# Shaping an antibody interface against a protein-disulfide reductase

The starting design was an antibody Fv of 223 residues, and it had no well-defined pose on its target, a eumetazoan protein-disulfide reductase (possibly a single domain of it). All structures and outcomes here were computed with a structural model, so they are plausible predictions that no measurement has confirmed.

Target sequence: MVVELIKGKKFLTQKGEQIAAEKVLKDHKIICFYFSAHWCPPCRGFTPVLKDFYQEVGNEGDIAIIFVSSDRDEEQCKSYFNEHGDYLCLPYAERALKQKLSEKFEVKGIPTLVVCRSDGKLVTKQGRAEVMSKEPRALKREWLS

Starting design: VH: EVQLVESGGGLVQPKGSLKLSCAASGFKFDIFDMNWVRQAPGKGLEWVARIRNKKDNYVTYYADSVKDRFTISRDDSQSMLYLQMNNLKTEDTAMYYCVRHISRYWGQGTSVTVSS VL: DIQMTQSPASLSASVGETVTITCRASGNVLILVAWFQQKQGKSPQLLVYNAKTLRDGVPSRFSGSGSGTQYSLKINSLQPEDFGSYYCQHYYTTPYTFGGGTKLEIK

Folding the sequences together gives this model.
């Protein structure tokens, strides 16, 4: 389960503050993993869309998003994260965890948005397509149902 | 529900000043970027200015046609957006709209007429 | 700056027809394009954003498409309430320019 993979790990806020994965799992009903990189043109098109989605529904405390970078170094990851919504980032040093998450969800390309419940159950691997085509509040209700 | 209500429009002479206000309700104002868009009589839509939200340090952007004459600002504690317009020109005559990014919500507009 | 070239500037059509309005961006806008409808004397209303996402409550006869520099709004089976003005806008980088508009009139 994804819960076991992230146990003991920490995520970063936009300000660089560390948040324990256990707290994120406790405080949210939906956990999303966003695989992306700035060098990827489709990612640069989708990231603003995901930011809009999060601005509309994410501040109610039900959804956490964790950016998982495929950028080529930490400086590019941090620079790109600044363009993202006010959500979380997997520390760039966690290359092993990024690989384990990619393998678990069978991530074959970017951008990819994987949506899980906080207990580790998979909701969808097609989160990008859903965010691209559905209104934020309707989609949140669907993910929580 | 989300509401945006503009005010402060009116008749003003060229080179004069005017300050527009937009009262926002029904959402957490401080997490959204805000814009002003205008429409001259019988003409199309023109983006005027943007102010980023608190997380993004309130960074501002302006159309070239208004740069250095207009100032966009906000007061998150009162959920207010402002547009200070200085050195007004006749070509600034328009309906001015308060718009929440990505333009899902528009106010009804406030009319500004710049005429001598 | 990125300009949006919208065509046609005006269009006459009958109820029940299908119409298409196009916008060409002078540079890649990465699907960050919206379409608005404006009825006379009213504020603009968002129909489509992110090139193809239909706003909640907008009839399914409206659809958006496109990528890169080419974007379209299609209205299938035109209804009497669809007549008015239509605008595209990109929001990729400032200035967030609008197309010149399309006036859709009953034939």
């Amino acid at each position: 389960m994804v819960v076991e993979l992230i146990k003991g790990k920490k995520f970063l806020t936009q300000k660089g503050e560390q948040i324990a994965a256990e707290k994120v799992l406790k405080d949210h009903k939906i956990i999303c993993f966003y695989f992306s990189a700035h060098w990827c043109p489709p990612c640069r098109g989708f990231t603003p869309v995901l930011k809009d989605f999060y601005q509309e529904v994410g501040n109610e405390g039900d959804i956490a998003i964790i950016f998982v970078s495929s950028d080529r170094d930490e400086e590019q990851c941090k620079s790109y994260f600044n363009e993202h919504g006010d959500y979380l980032c997997l520390p760039y040093a966690e290359r092993a965890l990024k690989q384990k998450l990619s393998e678990k969800f069978e991530v074959k390309g970017i951008p990819t948005l994987v949506v899980c419940r906080s207990d580790g159950k998979l909701v969808t691997k097609q989160g990008r397509a859903e965010v691209m085509s559905k209104e934020p509040r309707a989609l949140k209700r669907e993910w929580l149902s | 529900e989300v509401q945006l209500v503009e005010s402060g429009g009116g008749l003003v002479q060229p080179k004069g000043s005017l300050k527009l206000s937009c009262a926002a309700s029904g959402f957490k104002f401080d997490i959204f970027d805000m814009n002003w868009v205008r429409q001259a009589p019988g003409k199309g839509l023109e983006w005027v200015a943007r102010i980023r939200n608190k997380k993004d340090n309130y960074v501002t952007y302006y159309a070239d046609s208004v740069k250095d004459r207009f100032t966009i600002s906000r007061d998150d504690s009162q959920s207010m957006l402002y547009l200070q317009m200085n050195n007004l020109k006749t070509e600034d005559t328009a309906m001015y709209y308060c718009v929440r990014h990505i333009s899902r919500y528009w106010g009804q507009g406030t009319s500004v007429t710049v005429s001598s | 700056d990125i300009q949006m070239t919208q065509s046609p500037a005006s269009l006459s059509a009958s109820v029940g027809e299908t119409v298409t309005i196009t916008c060409r961006a002078s540079g890649n806008v990465l699907i960050l394009v919206a379409w608005f409808q404006q009825k006379q004397g009213k504020s603009p209303q968002l129909l489509v954003y992110n090139a193809k996402t239909l706003r909640d409550g907008v009839p399914s006869r409206f659809s958006g498409s496109g990528s890169g520099t080419q974007y379209s709004l299609k209205i299938n089976s035109l209804q009497p309430e669809d007549f008015g003005s239509y605008y595209c806008q990109h929001y990729y980088t400032t200035p967030y320019t609008f197309g010149g508009g399309t006036k859709l009139e009953i034939k």

HC and LC denote the antibody's heavy and light chains, each numbered sequentially. Every round altered the baseline, the best design so far, and was compared with it.

## Round 1

Swapping HC aspartate 33 to glutamate, in CDR-H1, was expected to enhance affinity greatly. The antibody now settled into a defined pose, with HC Glu33 forming a salt bridge to Lys51 on a target helix. Glutamate carries the same charge as aspartate but is one methylene longer, and that reach probably helped it meet the lysine. This design became the baseline.

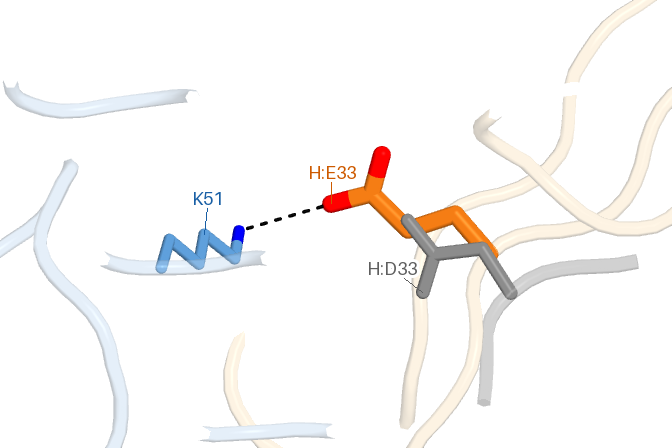
HC aspartate 33 to glutamate beside target Lys51, with the old side chain gray, the new one orange and target residues blue. The close-ups each come from a single predicted structure, whose polar contacts are dashed; only those that persist from model to model count as bonds in the text.

## Round 2

With HC isoleucine 31 to tyrosine (CDR-H1) and LC tyrosine 92 to histidine (CDR-L3), predicted affinity decreased. HC Tyr31 kept the backbone hydrogen bond to target Gln55 and the contact with Asn59, but no longer packed against Gln55. Neither residue at LC 92 touched the target consistently. The bulky ring at HC 31 may have fitted less snugly, though either swap could have been responsible. Both were dropped.

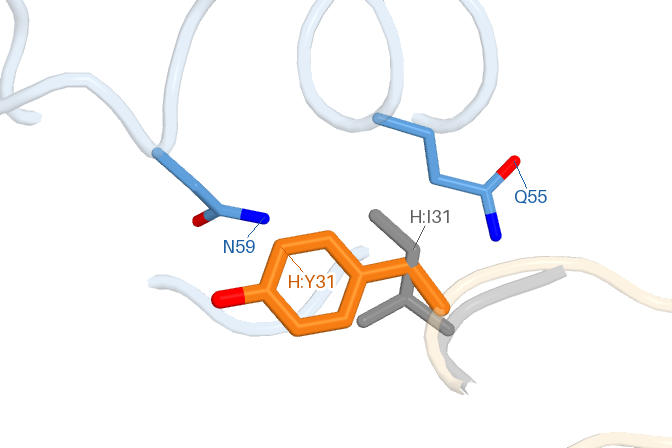
HC isoleucine 31 to tyrosine, with target Gln55 and Asn59.

## Round 3

HC aspartate 56 to tyrosine (CDR-H2), together with LC threonine 53 to alanine (CDR-L2), increased predicted affinity. HC Asp56 had formed a salt bridge with target Lys51. The tyrosine instead lay against Lys51 and Asn82 and hydrogen-bonded to the backbone of Asn82 and His84. LC Ala53 still touched target Ser133 but gave up threonine's bond to the Met132 backbone. Nearby, HC Lys55 ceased to crowd the like-charged target Lys51.

A ring can cover a lysine's hydrocarbon stem while its hydroxyl reaches backbone groups, which may have outweighed the lost bonds. The swaps shared the credit and both entered the baseline.

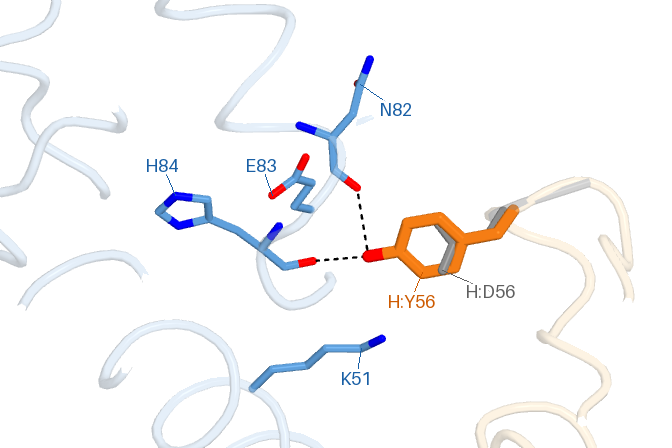
HC aspartate 56 to tyrosine, with target Lys51, Asn82, Glu83 and His84.

## Round 4

Changing LC leucine 54 to phenylalanine, in CDR-L2, was expected to reduce affinity. Leucine had only grazed target Glu135, and phenylalanine merely brushed Ser133 and Glu135. Elsewhere, LC Tyr49 lost its packing on target Glu135, as did HC Lys55 on Asp86. The cost therefore seemed indirect, perhaps a disturbance of the loop, and leucine stayed.

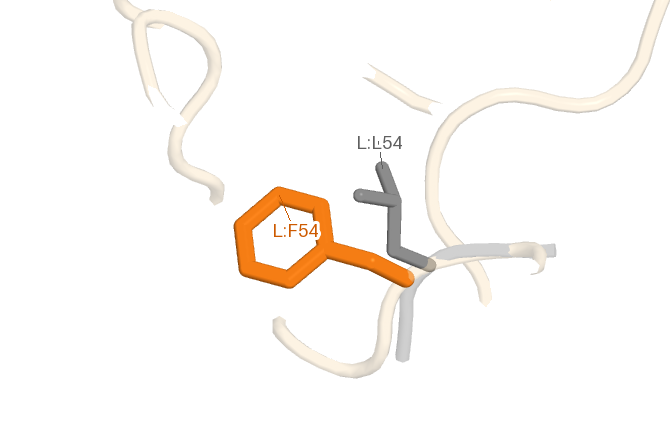
LC leucine 54 to phenylalanine, with no target residue near enough to be drawn.

## Round 5

Predicted affinity fell steeply on swapping LC alanine 53 to proline. Alanine had rested against target Ser133, whereas the proline design had no reliable pose at all. Proline restricts the backbone and lacks an amide hydrogen, so it may have distorted a CDR-L2 shape that both threonine and alanine allowed. The baseline kept alanine.

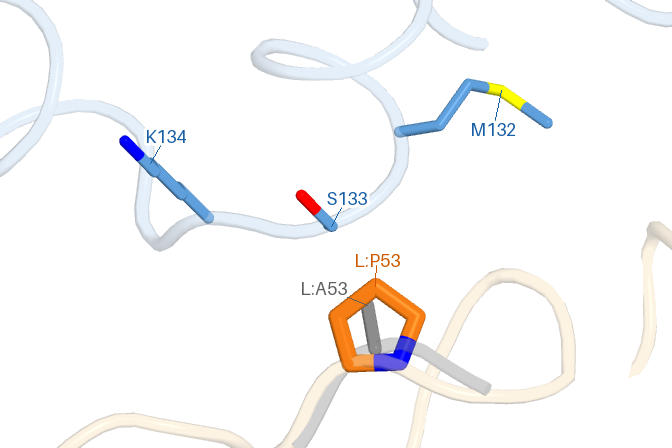
LC alanine 53 to proline, with target Met132, Ser133 and Lys134.

## Round 6

LC arginine 55 to serine, also in CDR-L2, lowered predicted affinity. Arginine had made only glancing contact with target Glu135, and serine made no lasting contact. HC His101 gained a hydrogen bond to target Asp52, but HC Arg104 lost its salt bridges to Asp52 and Glu135, and LC Tyr49 stopped packing on Glu135. The arginine may have helped position these neighbours, and it was retained.

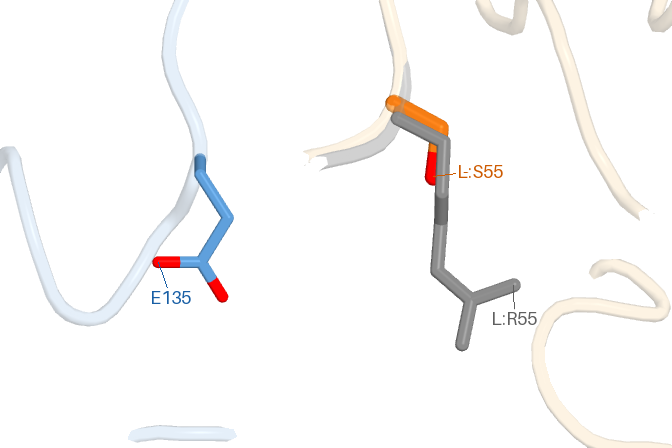
LC arginine 55 to serine, with target Glu135.

## Round 7

The framework swap LC tyrosine 49 to valine was expected to reduce affinity. Valine packed on target Glu135 as tyrosine had, but the pose shifted. HC Ile31 and Phe32 came away from target Gln55, with Ile31 moving its backbone bond to Asn59. HC Lys55 gained a salt bridge to target Asp86, while HC Arg100 approached the like-charged Arg137. The larger ring apparently helped set the docking position, so it stayed.

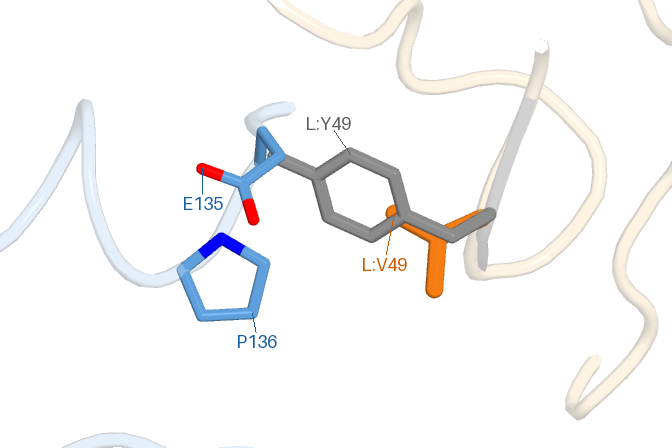
LC tyrosine 49 to valine, with the old binder laid onto the new pose beside target Glu135 and Pro136.

## Round 8

Pairing HC lysine 28 to serine (CDR-H1) with LC leucine 30 to isoleucine (CDR-L1) decreased predicted affinity. HC Ser28 hydrogen-bonded to target Asn59, which the lysine had scarcely reached. However, LC Leu30 had covered target Pro41, Arg44 and Gly45, and isoleucine touched only Gly45. Lost coverage of this helix was a plausible cause, although the swaps were not separated. Neither was kept.

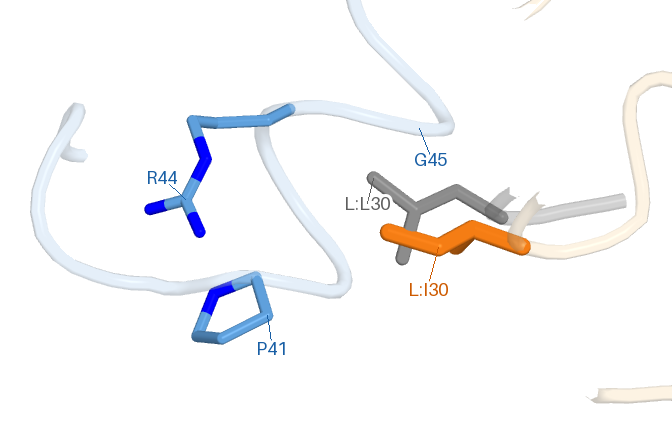
LC leucine 30 to isoleucine, with target Pro41, Arg44 and Gly45.

## Round 9

Trimming LC isoleucine 31 to valine, in CDR-L1, was expected to enhance affinity. Isoleucine had packed on target Met132. Valine only skimmed it, and LC Asn50 now packed there instead, while HC Arg104 lost its salt bridge to target Asp52. The smaller side chain may have let its neighbour settle closer, but the contacts did not clearly explain the gain. Valine joined the baseline.

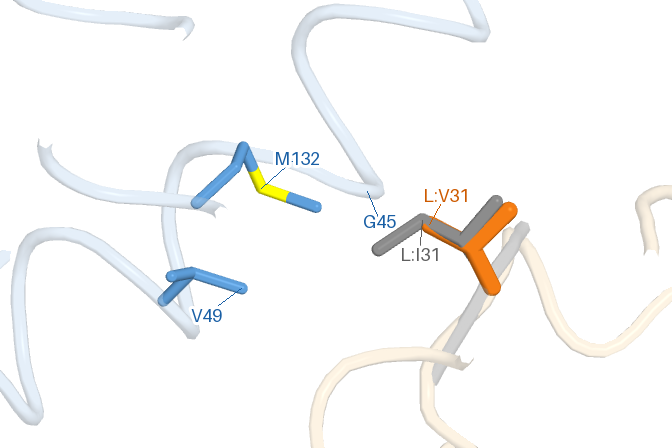
LC isoleucine 31 to valine, with target Gly45, Val49 and Met132.

## Round 10

HC lysine 28 to asparagine and LC aspartate 56 to glutamate (CDR-L2) left predicted affinity essentially unchanged. HC 28 went from a marginal contact with target Asn59 to none that persisted. LC Glu56 kept the packing and backbone hydrogen bond to target Glu135 while avoiding aspartate's close approach of like charges. A backbone bond depends little on the side chain, which may explain the tolerance. The baseline stood.

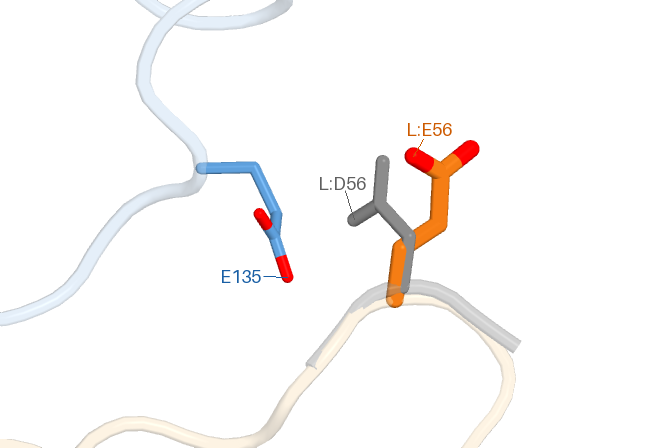
LC aspartate 56 to glutamate, with target Glu135.

## Round 11

A large drop in predicted affinity followed LC leucine 32 to isoleucine, in CDR-L1. Leucine had packed on target Pro48, and isoleucine touched both Pro48 and Gly45. HC Lys55 also gained a bond to the backbone of target Gly85, so the contacts did not account for the loss. Isoleucine branches closer to the backbone and may have strained the loop. Leucine remained.

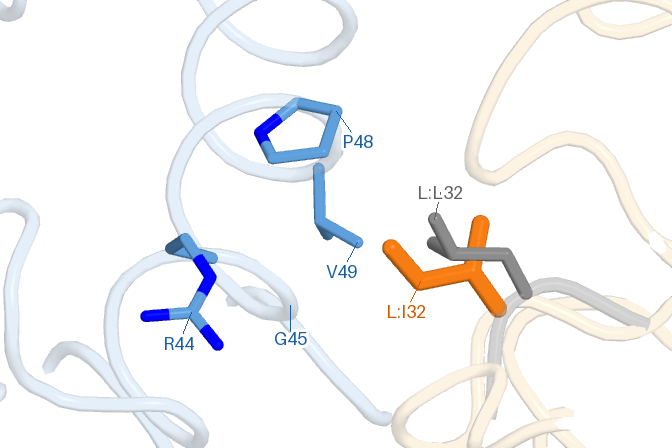
LC leucine 32 to isoleucine, with target Arg44, Gly45, Pro48 and Val49.

## Round 12

Together, HC isoleucine 102 to asparagine (CDR-H3) and LC arginine 55 to tyrosine were expected to reduce affinity sharply. HC Asn102 packed against and hydrogen-bonded to target Asp52, which isoleucine had hardly met. LC Tyr55 lost the faint contact with target Glu135, and HC Arg104 lost a salt bridge to Glu56. As in round 6, removing LC Arg55 coincided with disruption at HC Arg104, though the asparagine could also have contributed. Both swaps were discarded.

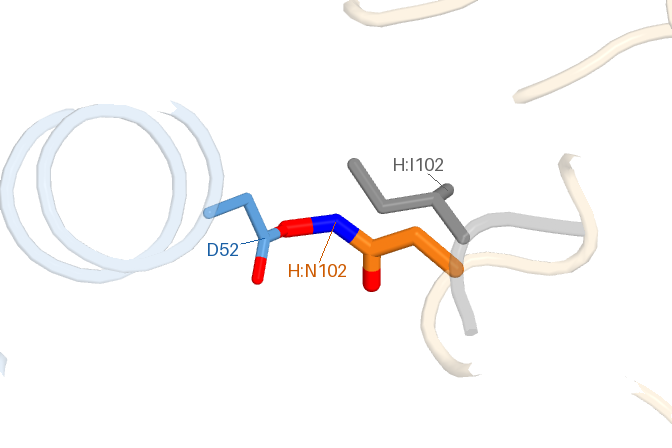
HC isoleucine 102 to asparagine, with target Asp52.

## Round 13

Predicted affinity decreased greatly with LC tyrosine 49 to histidine. Tyrosine had packed on target Glu135 and hydrogen-bonded to the Lys134 backbone, whereas histidine only grazed Glu135. LC Asp56 lost its backbone bond to Glu135, and HC Tyr56 let go of target Lys51 and His84. New contacts from HC Lys55 and Arg104 evidently did not compensate. Since valine had also fallen short, tyrosine's length and hydroxyl seemed useful here, and it was kept.

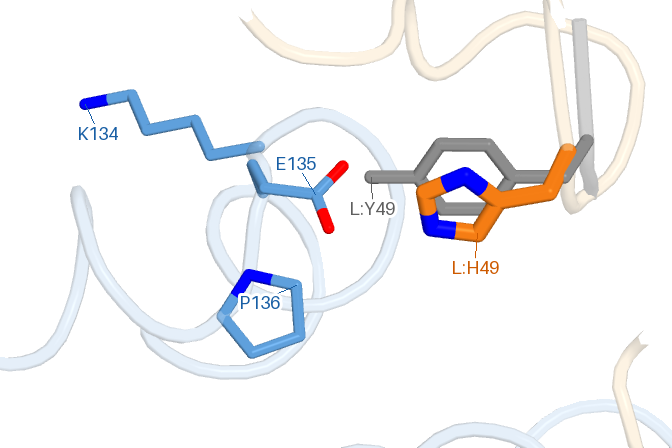
LC tyrosine 49 to histidine, with target Lys134, Glu135 and Pro136.

## Round 14

Two CDR-H2 swaps, HC arginine 52 to glutamine and HC lysine 55 to threonine, raised predicted affinity. The arginine had held its positive charge near target Lys51, which neutral glutamine touched only lightly. HC Thr55 preserved the packing on target Gln14 and Asp86, and exchanged a bond to the His84 backbone for one to Asp86. HC Tyr56 gained a bond to the Asp86 backbone, while HC Ile31 lost its bond to target Gln55.

Reduced repulsion and a closer fit to the target loop could each have helped. The pair was carried into the baseline.

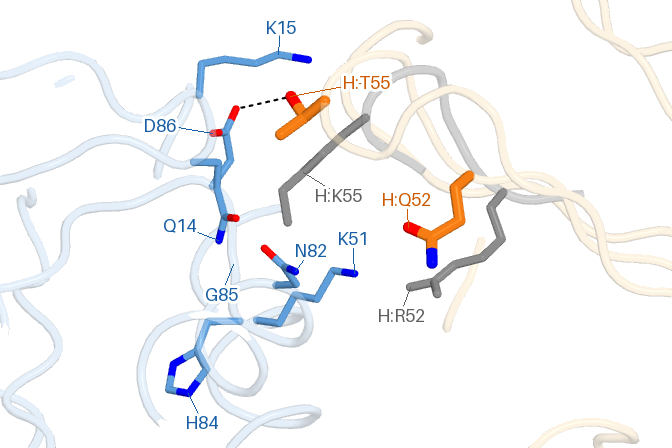
HC lysine 55 to threonine and arginine 52 to glutamine, with target residues including Gln14, Lys51, His84 and Asp86.

## Round 15

Swapping HC histidine 101 to asparagine, in CDR-H3, made little difference to predicted affinity. Packing on target Asp52 gave way to hydrogen bonds with Asp52 and Gln55. LC Arg55 gained a salt bridge to target Glu135, and HC Arg50 no longer sat close to Lys51. New polar contacts must displace bound water, which may be why they brought no net gain. Histidine stayed.

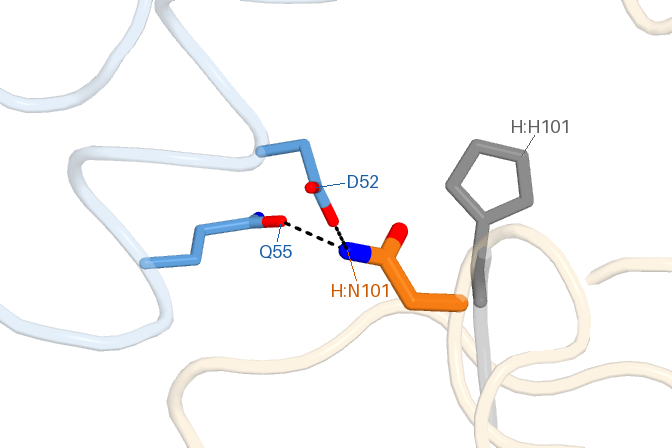
HC histidine 101 to asparagine, with target Asp52 and Gln55.

## Round 16

HC arginine 100 to methionine (CDR-H3) with LC asparagine 50 to arginine (CDR-L2) was expected to reduce affinity severely. Methionine lost the salt bridge to target Glu56. LC Arg50 still packed on target Val49, reached Pro136 and paired with Asp52, but surrendered asparagine's bond to the Met132 backbone. Although other LC contacts grew, HC Glu33 lost its bridge to target Lys51, and HC Phe32 and Ile102 lost their packing. The LC gains seemed to come at the HC's expense, and neither swap was retained.

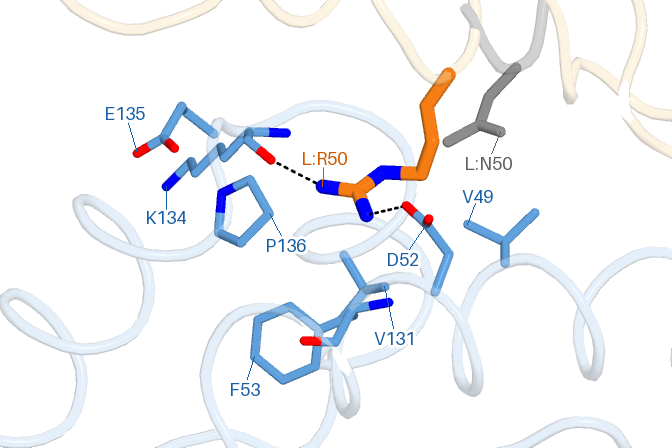
LC asparagine 50 to arginine, with target residues including Val49, Asp52 and Pro136.

## Round 17

With HC threonine 55 to serine and HC arginine 100 to glutamate, predicted affinity declined. Serine held none of threonine's contacts with target Gln14 and Asp86, and glutamate could not pair with the acidic target Glu56. HC Ile31 left target Asn59, and HC Phe32 moved from Gln55 to Glu56. Either the missing methyl or the reversed charge could have mattered, and the baseline was unchanged.

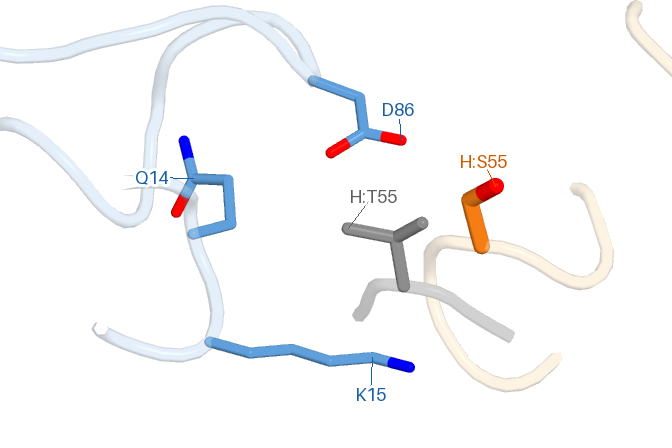
HC threonine 55 to serine, with target Gln14, Lys15 and Asp86.

## What this target wanted from a binder

The best design was the one from round 14, carrying HC Glu33, Gln52, Thr55 and Tyr56 with LC Val31 and Ala53. Its interface was modelled with confidence, and its predicted affinity was far above that of the start.

Final design: VH: EVQLVESGGGLVQPKGSLKLSCAASGFKFDIFEMNWVRQAPGKGLEWVARIQNKTYNYVTYYADSVKDRFTISRDDSQSMLYLQMNNLKTEDTAMYYCVRHISRYWGQGTSVTVSS VL: DIQMTQSPASLSASVGETVTITCRASGNVLVLVAWFQQKQGKSPQLLVYNAKALRDGVPSRFSGSGSGTQYSLKINSLQPEDFGSYYCQHYYTTPYTFGGGTKLEIK

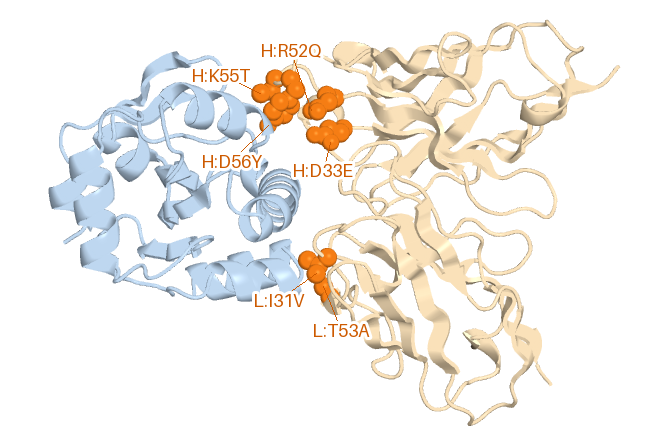
The final complex, with the target pale blue, the binder pale orange and side chains that differ from the start as orange spheres.

On the HC, the predictions favored complementary charges: glutamate at 33 for target Lys51, arginine at 100 for Glu56 and arginine at 104 for Glu135. HC Ile31, Phe32, His101 and Ile102 packed along target Asp52, Gln55 and Asn59. In CDR-H2, the favored combination was neutral glutamine at 52, with threonine at 55 and tyrosine at 56 gripping the target loop from His84 to Asp86, although none was tested alone.

On the LC, the predictions favored leucines at 30 and 32 against the target helix from Pro41 to Pro48, with the smaller valine between them. LC Tyr49, Asn50, Ala53 and Asp56 held the target stretch from Met132 to Glu135, apparently supported by LC Leu54 and Arg55.

The predictions argued against proline at LC 53, isoleucine at LC 32, phenylalanine at LC 54, shorter residues at LC 49 and removal of LC Arg55. More tentatively, they discouraged losing HC Arg100 or crowding target Lys51 with positive charge. An added hydrogen bond or salt bridge seemed worth little unless the rest of the interface stayed in place.